# Side-chain substitutions in a minibinder against a Bacillota Smr domain protein

Target, an Smr domain protein from Bacillota: MNRKGGMTMIRYVTAQQVEIDIHEMKREQAKKYLERFLSSANGNVREVTVIHGFSGGTVLRDMVQKGLKHHRIKAKLRSFNPGITILELN

Starting minibinder, 93 residues: QELDPRIYFVVYDDEDFFDVLDKQIKKSEGNRRFQYELLFIIYSGLEGDLDEGEKLGNKLADKYYSGKRAKRTKKIIKEIFDSAIELKREDNQ

Predicted starting complex, target first:
């Protein structure tokens, strides 16, 4: 199956800004994916936009905003788009 | 620009989003206050009535801006609420 280039979960907008789309993932899968990314992310990465939407109600949003813990996360930010959460990194 | 795409609001573990946001609104003026008030309206609408939220957002835009600026701002507000409505609709059933 050829899905490269068609459906990308992660996109480097700049060296410091990354977008990660988890909206089609199940909660536990999404949490593990985010934890692995944060653990391996280049030190230059300062901002991660997590696209979680409202899949399954607020399950993904609540996981990202309240359930996700990691030492690289400095703050969690809300914006005019309630389908995303911005992670500000150390 | 009336809506800064980089605007964000920080909430820490034990804090209630609306309480913290309300305090920041009271400390803010001008365009920053407008944007925080709009955040409050959007997230309140998600928990309640999104159509009423959009109406409140439009009234807020008229409070802060006029003419072309108000029209432009309302167009963006409509886009925001249309997206929120679609997101919330996908959760039903």
């Amino acid at each position: 199956m050829n899905r490269k280039g068609g459906m990308t979960m992660i996109r480097y907008v700049t060296a410091q800004q990354v977008e990660i789309d988890i909206h089609e993932m199940k909660r536990e899968q999404a949490k593990k994916y985010l934890e692995r990314f944060l653990s391996s992310a280049n030190g230059n990465v300062r901002e991660v936009t997590v696209i979680h939407g409202f899949s399954g109600g607020t399950v993904l949003r609540d996981m990202v905003q309240k359930g996700l813990k990691h030492h690289r996360i400095k703050a969690k930010l809300r914006s005019f788009n309630p389908g995303i959460t911005i992670l500000e990194l150390n | 620009q009336e809506l800064d795409p980089r605007i964000y609001f920080v909430v820490y573990d034990d804090e209630d989003f609306f309480d913290v946001l309300d305090k920041q609104i009271k400390k803010s003026e001008g365009n920053r206050r407008f944007q925080y008030e709009l955040l409050f309206i959007i997230y309140s609408g998600l928990e309640g009535d999104l159509d009423e939220g959009e109406k409140l957002g439009n009234k807020l835009a008229d409070k802060y801006y006029s003419g072309k600026r108000a029209k432009r701002t309302k167009k963006i507000i409509k886009e925001i609420f249309d997206s929120a409505i679609e997101l919330k609709r996908e959760d039903n059933q």

In the starting complex, target F80 lay among binder L3, I7, Q35, L38, L39, I42 and I80. The binder's N-terminal loop followed the target strand carrying L77 and R78, while binder helices 2 and 4 met target loops around F54 and P82. All structures and binding effects described here were computed, not measured.

## Contacts with target R78, F54 and F80

The first variant carried F17W, and predicted binding dropped relative to the starting design. Binder F17, in helix 1, had rested against target R78. The larger indole may have fitted poorly there, but the variant could not be placed reliably on the target. F17 was retained.

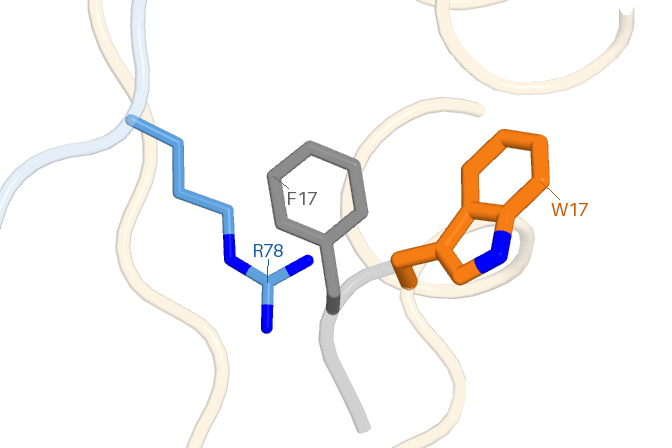
Binder F17W beside target R78, with the old side chain in gray, the new one in orange and the target in blue. Each close-up shows one of several predicted models, with close polar atoms joined by dashes; the text counts only contacts that most of the models share.

With D91Q, predicted affinity improved over the starting design. In helix 4, the glutamine kept the aspartate's contacts with target F54 and G57 but lost its hydrogen bond to the G57 backbone. Binder L87 shifted from target F54 to P82 and G83, and binder V11 gained contact with target R78. A neutral amide may be easier than a carboxylate to shield from water beside an aromatic ring. D91Q was carried forward.

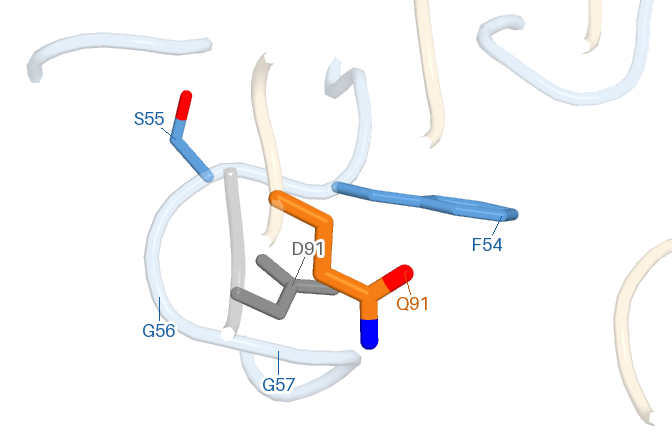
Binder D91Q with target F54, S55, G56 and G57.

The binder with I80A was predicted to bind far more weakly than the best design so far. Binder I80, in helix 4, had formed part of the pocket around target F80. No dependable complex emerged, but alanine plausibly left a cavity in that pocket or in the binder's core.

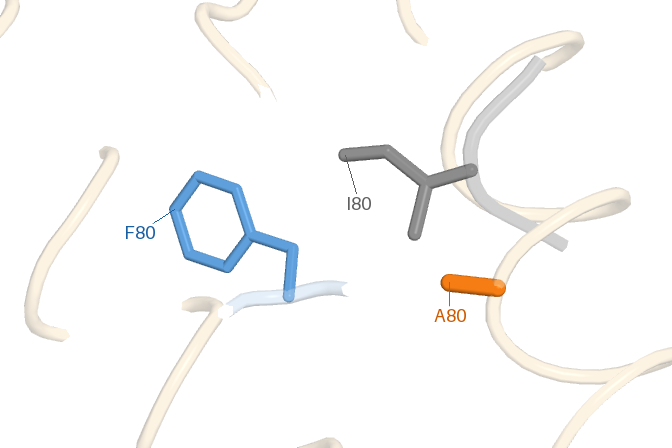
Binder I80A with target F80.

L46R greatly weakened modelled binding. Binder L46, in helix 2, had lain against target F54 and P82. The variant's placement was uncertain, though a charged side chain would probably be costly to bury between these nonpolar rings.

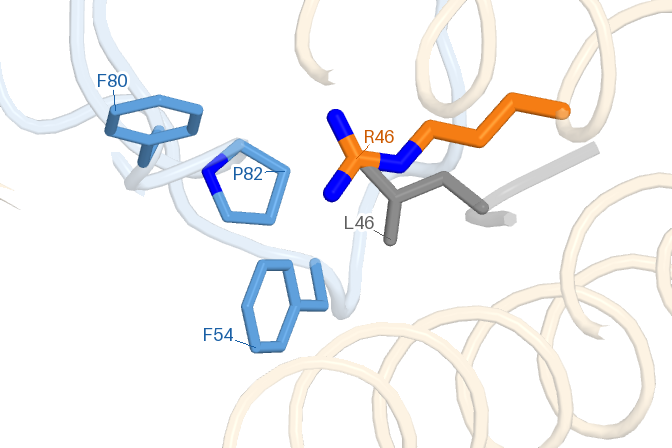
Binder L46R with target F54, F80 and P82.

Y43F+Q91L appeared to hurt predicted binding severely. Binder Y43, in helix 2, had contacted target R78 and P82 and hydrogen-bonded to the S79 backbone, a bond the phenylalanine side chain cannot make. Q91L removed the amide beside target F54 and G57. The resulting complex was unreliable, and neither substitution could be blamed alone.

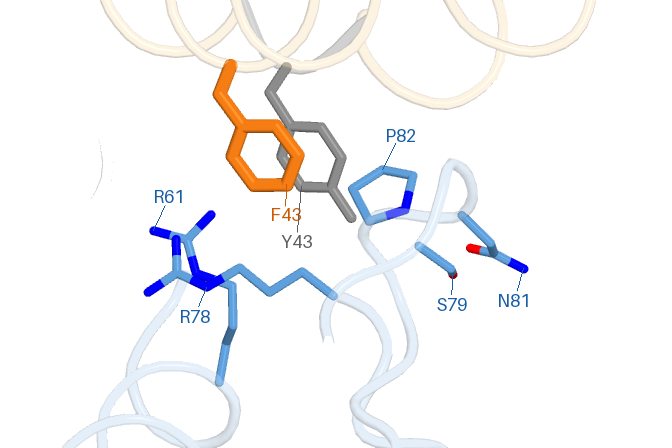
Binder Y43F with target R61, R78, S79, N81 and P82.

## The pocket around target F80

The I7F variant was predicted to bind better than the best design so far. This binder loop position stayed against target F80, where a phenyl ring may offer broader, aromatic packing. Binder I42 also reached target P82, while binder L87 exchanged that residue for target G53 and F54. I7F was kept alongside D91Q.

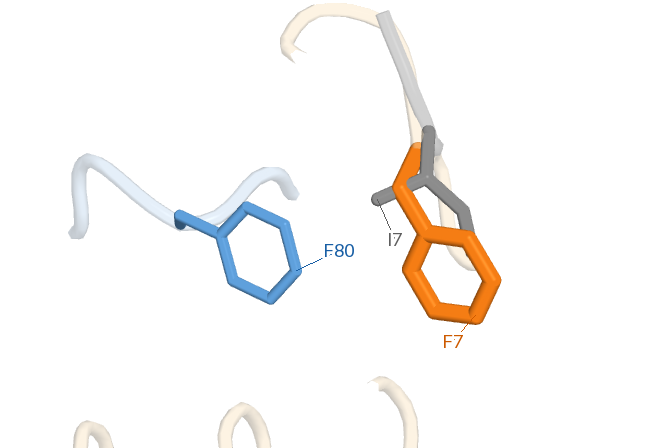
Binder I7F with target F80.

When I42L was tried, computed binding rose. The leucine, in helix 2, remained against target F80 but no longer met P82. Binder D13 gained a salt bridge with target K69, while binder Q35 and L87 drew back from target F80 and G53, respectively. Leucine's different branching may have suited the pocket or the helix better. I42L was carried forward.

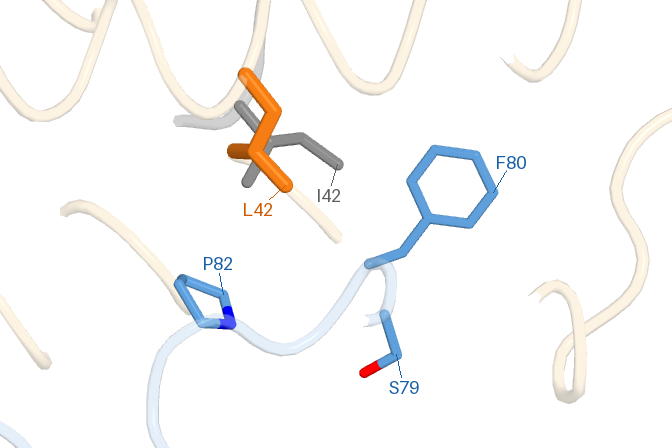
Binder I42L with target S79, F80 and P82.

With Q35M, predicted affinity diminished against the best design so far. At this helix 2 position, both side chains only grazed target F80, so the added hydrophobicity apparently bought little. Binder R6 lost its salt bridge with target E47, and binder V11 lost packing against target Q65 and K76.

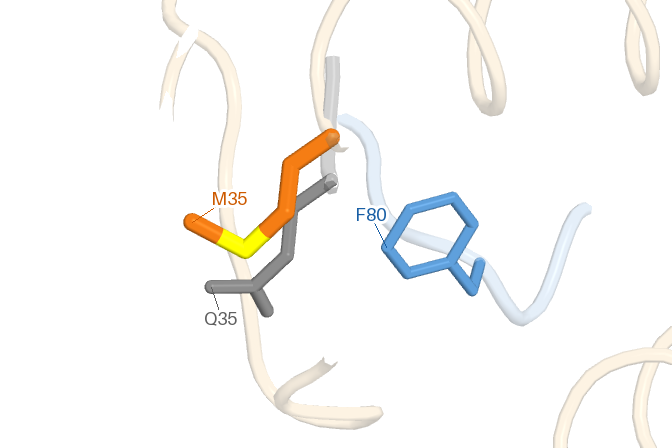
Binder Q35M with target F80.

## The binder's N-terminal loop and the pocket rim

The binder with F7R+Y8L was far weaker in the prediction than the best design so far. Binder R7 made only marginal contact with target F80, against which F7 had sat. Binder L8 kept the tyrosine's contact with target I86 but not with L77 or S79. The salt bridges to target E47 and K69 disappeared, as did packing between binder V11 and target K76. Replacing a pocket ring with a charge was a plausible cause, although the substitutions were not separated.

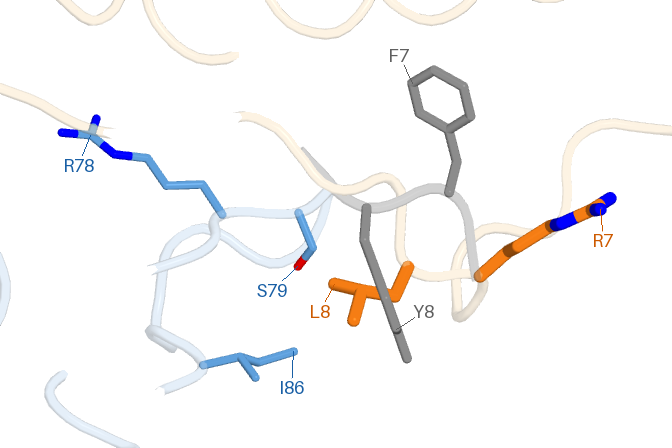
Binder F7R+Y8L with target R78, S79 and I86, the old binder superimposed on the new pose.

D13A sharply weakened predicted binding. Binder D13 had contacted target K66 and formed a salt bridge with K69, whereas alanine merely brushed target I73, K74 and A75. Binder R6 lost its bridge to target E47, and binder V11 its packing against target Q65 and K76. The carboxylate probably helped anchor the loop on this lysine-rich surface.

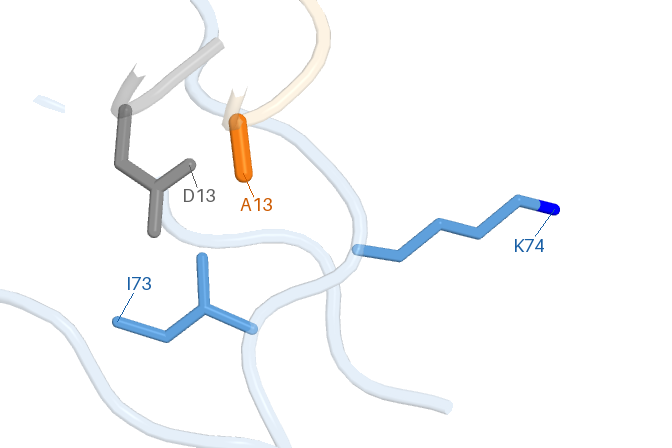
Binder D13A with target I73 and K74, the old binder superimposed on the new pose.

V11Y appeared to hurt modelled binding badly. Binder V11 had lain against target Q65, K76 and R78, with a backbone-to-backbone hydrogen bond to K76. Tyrosine kept the K76 and R78 contacts and added hydrogen bonds to target R78 and the Q65 backbone, while binder Y12 reached target K74 and A75. These apparently favorable contacts did not explain the loss.

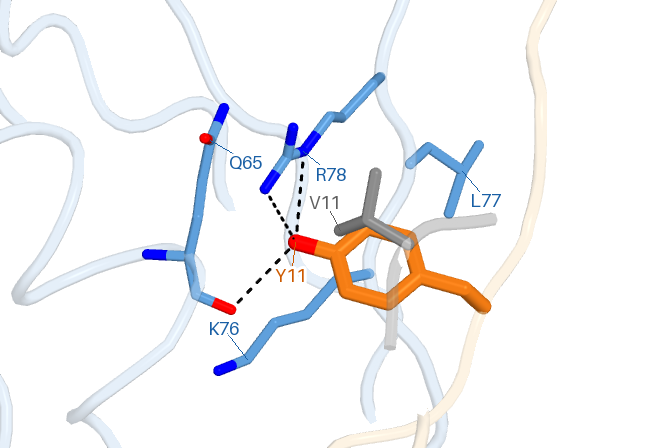
Binder V11Y with target Q65, K76, L77 and R78.

The L3Y variant was expected to bind far worse than the best design so far. Both side chains met target F80, so the contacts gave no clear reason. The larger, more polar tyrosine may have fitted the pocket less well.

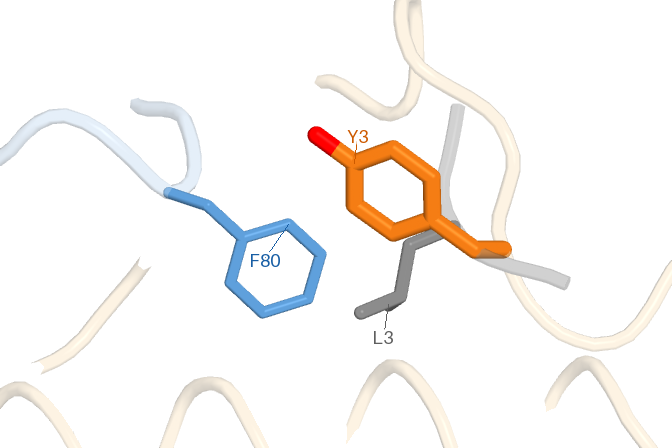
Binder L3Y with target F80.

When Q35L was tried, computed binding dropped. Leucine made fuller contact with target F80 than glutamine had, but binder V11 lost packing against target Q65 and K76. Q35M had shown the same loss, suggesting that nonpolar residues here might alter how the binder's loop was seated. Q35 was retained.

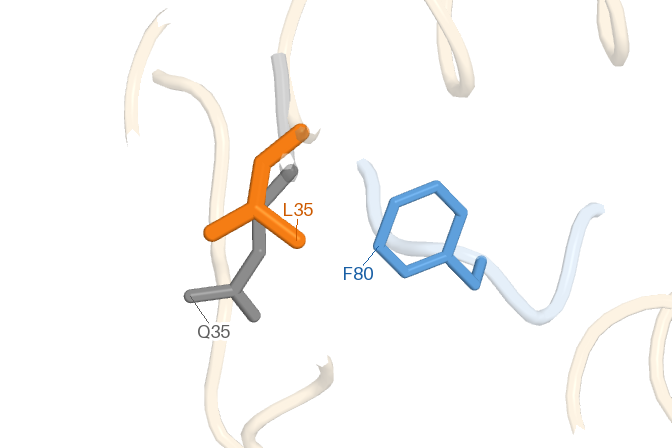
Binder Q35L with target F80.

## Along the target strand and its neighboring loops

With Y8T+Y12D, predicted affinity improved over the best design so far. Binder Y8 had rested against target L77, S79 and I86, which threonine only skimmed. Binder Y12 had lacked a steady partner, and aspartate just reached target Q65. Binder F9 gained contact with target R78, binder V10 with target A75, and binder D13 formed a backbone hydrogen bond to target K66. Binder R6 lost its bridge to target E47, and binder V11 and L39 lost packing against target K76 and S79, respectively.

A smaller residue at binder position 8 may have let the loop settle along the strand, and added negative charge may have suited the nearby lysines. Neither effect was isolated, and both substitutions were carried forward.

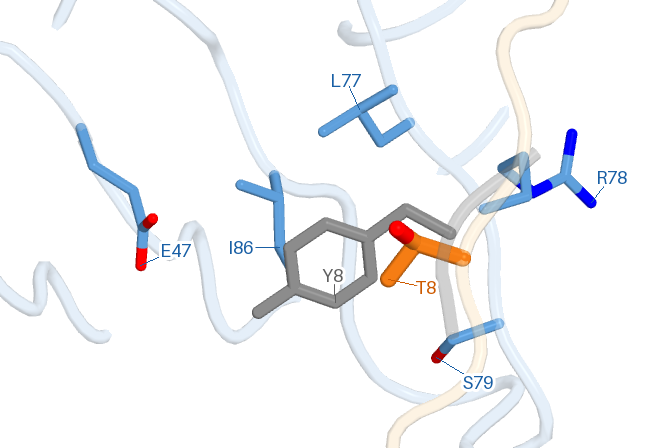
Binder Y8T with target E47, L77, R78, S79 and I86.

The binder with T8M was predicted to be weaker than the best design so far. Methionine restored fuller contact with target L77 and I86, and binder L39 and Y43 gained contacts with target S79 and R78, respectively. Binder F9, however, lost its packing against target R78. Bulk at position 8 may have compromised the fit of neighboring loop residues.

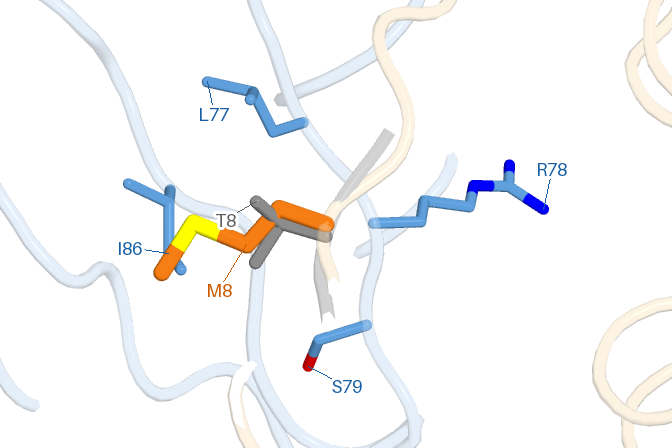
Binder T8M with target L77, R78, S79 and I86.

F17Q left predicted binding about unchanged. Glutamine replaced the ring's packing against target R78 with a hydrogen bond, and binder L39 gained contact with target S79. Arginine can engage both aromatic and polar partners, so the exchange may have been roughly even. The substitution was not kept.

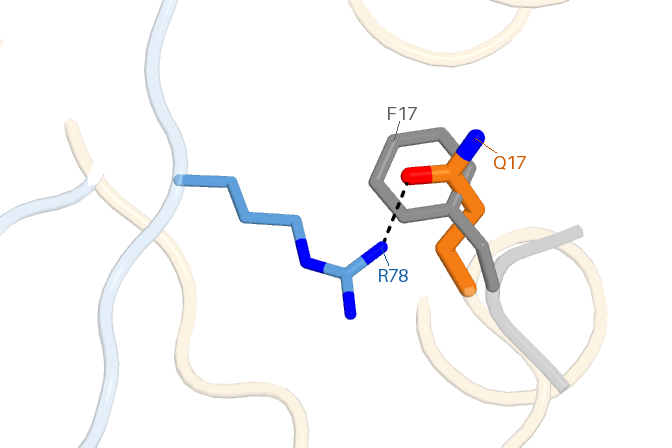
Binder F17Q with target R78.

D13E+L87W appeared to hurt computed binding. Glutamate preserved the salt bridges to target K69 and K76 but lost packing against K76, and binder residues 13 and 15 lost their backbone hydrogen bonds to target K66. In helix 4, tryptophan kept leucine's contacts with target G53, F54, P82 and G83 and added a hydrogen bond to N81. The longer acid may have displaced the loop, but a cost from the tryptophan could not be excluded.

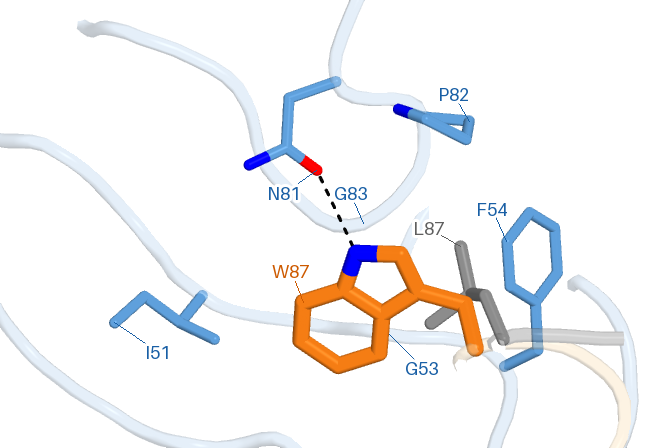
Binder L87W with target I51, G53, F54, N81, P82 and G83.

## The interface as a whole

The best design overall carried I7F+Y8T+Y12D+I42L+Q91 in place of the original residues, with Q91 coming from D91Q, and was predicted to bind far better than the start.

Final sequence: QELDPRFTFVVDDDEDFFDVLDKQIKKSEGNRRFQYELLFILYSGLEGDLDEGEKLGNKLADKYYSGKRAKRTKKIIKEIFDSAIELKREQNQ

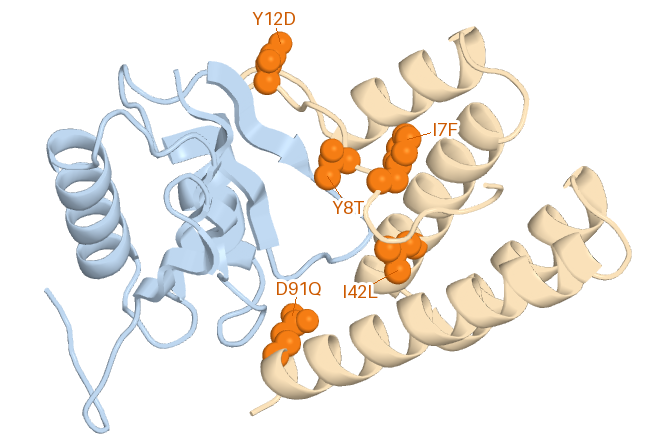
The final complex, with the target in pale blue, the binder in pale orange and side chains that differ from the start as orange spheres.

The predictions favored a closely fitted nonpolar pocket for target F80, built from binder L3, F7, L38, L39, L42 and I80. Phenylalanine at 7 and leucine at 42 outperformed isoleucine, while glutamine at 35 did better than methionine or leucine. Around target F54 and P82, the favored binder presented nonpolar L46 and L87, neutral Q91, and Y43 with its hydrogen bond to the target S79 backbone.

Along the strand, the predictions favored backbone pairing of binder F9 and V11 with target R78 and K76, and an aspartate at binder position 13 facing target K69 and K76. Binder T8 and D12 were favored as a pair, and position 17 accepted phenylalanine or glutamine.

They disfavored alanine at binder positions 13 and 80, arginine at 46, and the larger side chains tried at 3, 8, 11 and 17. Added contacts alone, as with V11Y, did not ensure better predicted binding.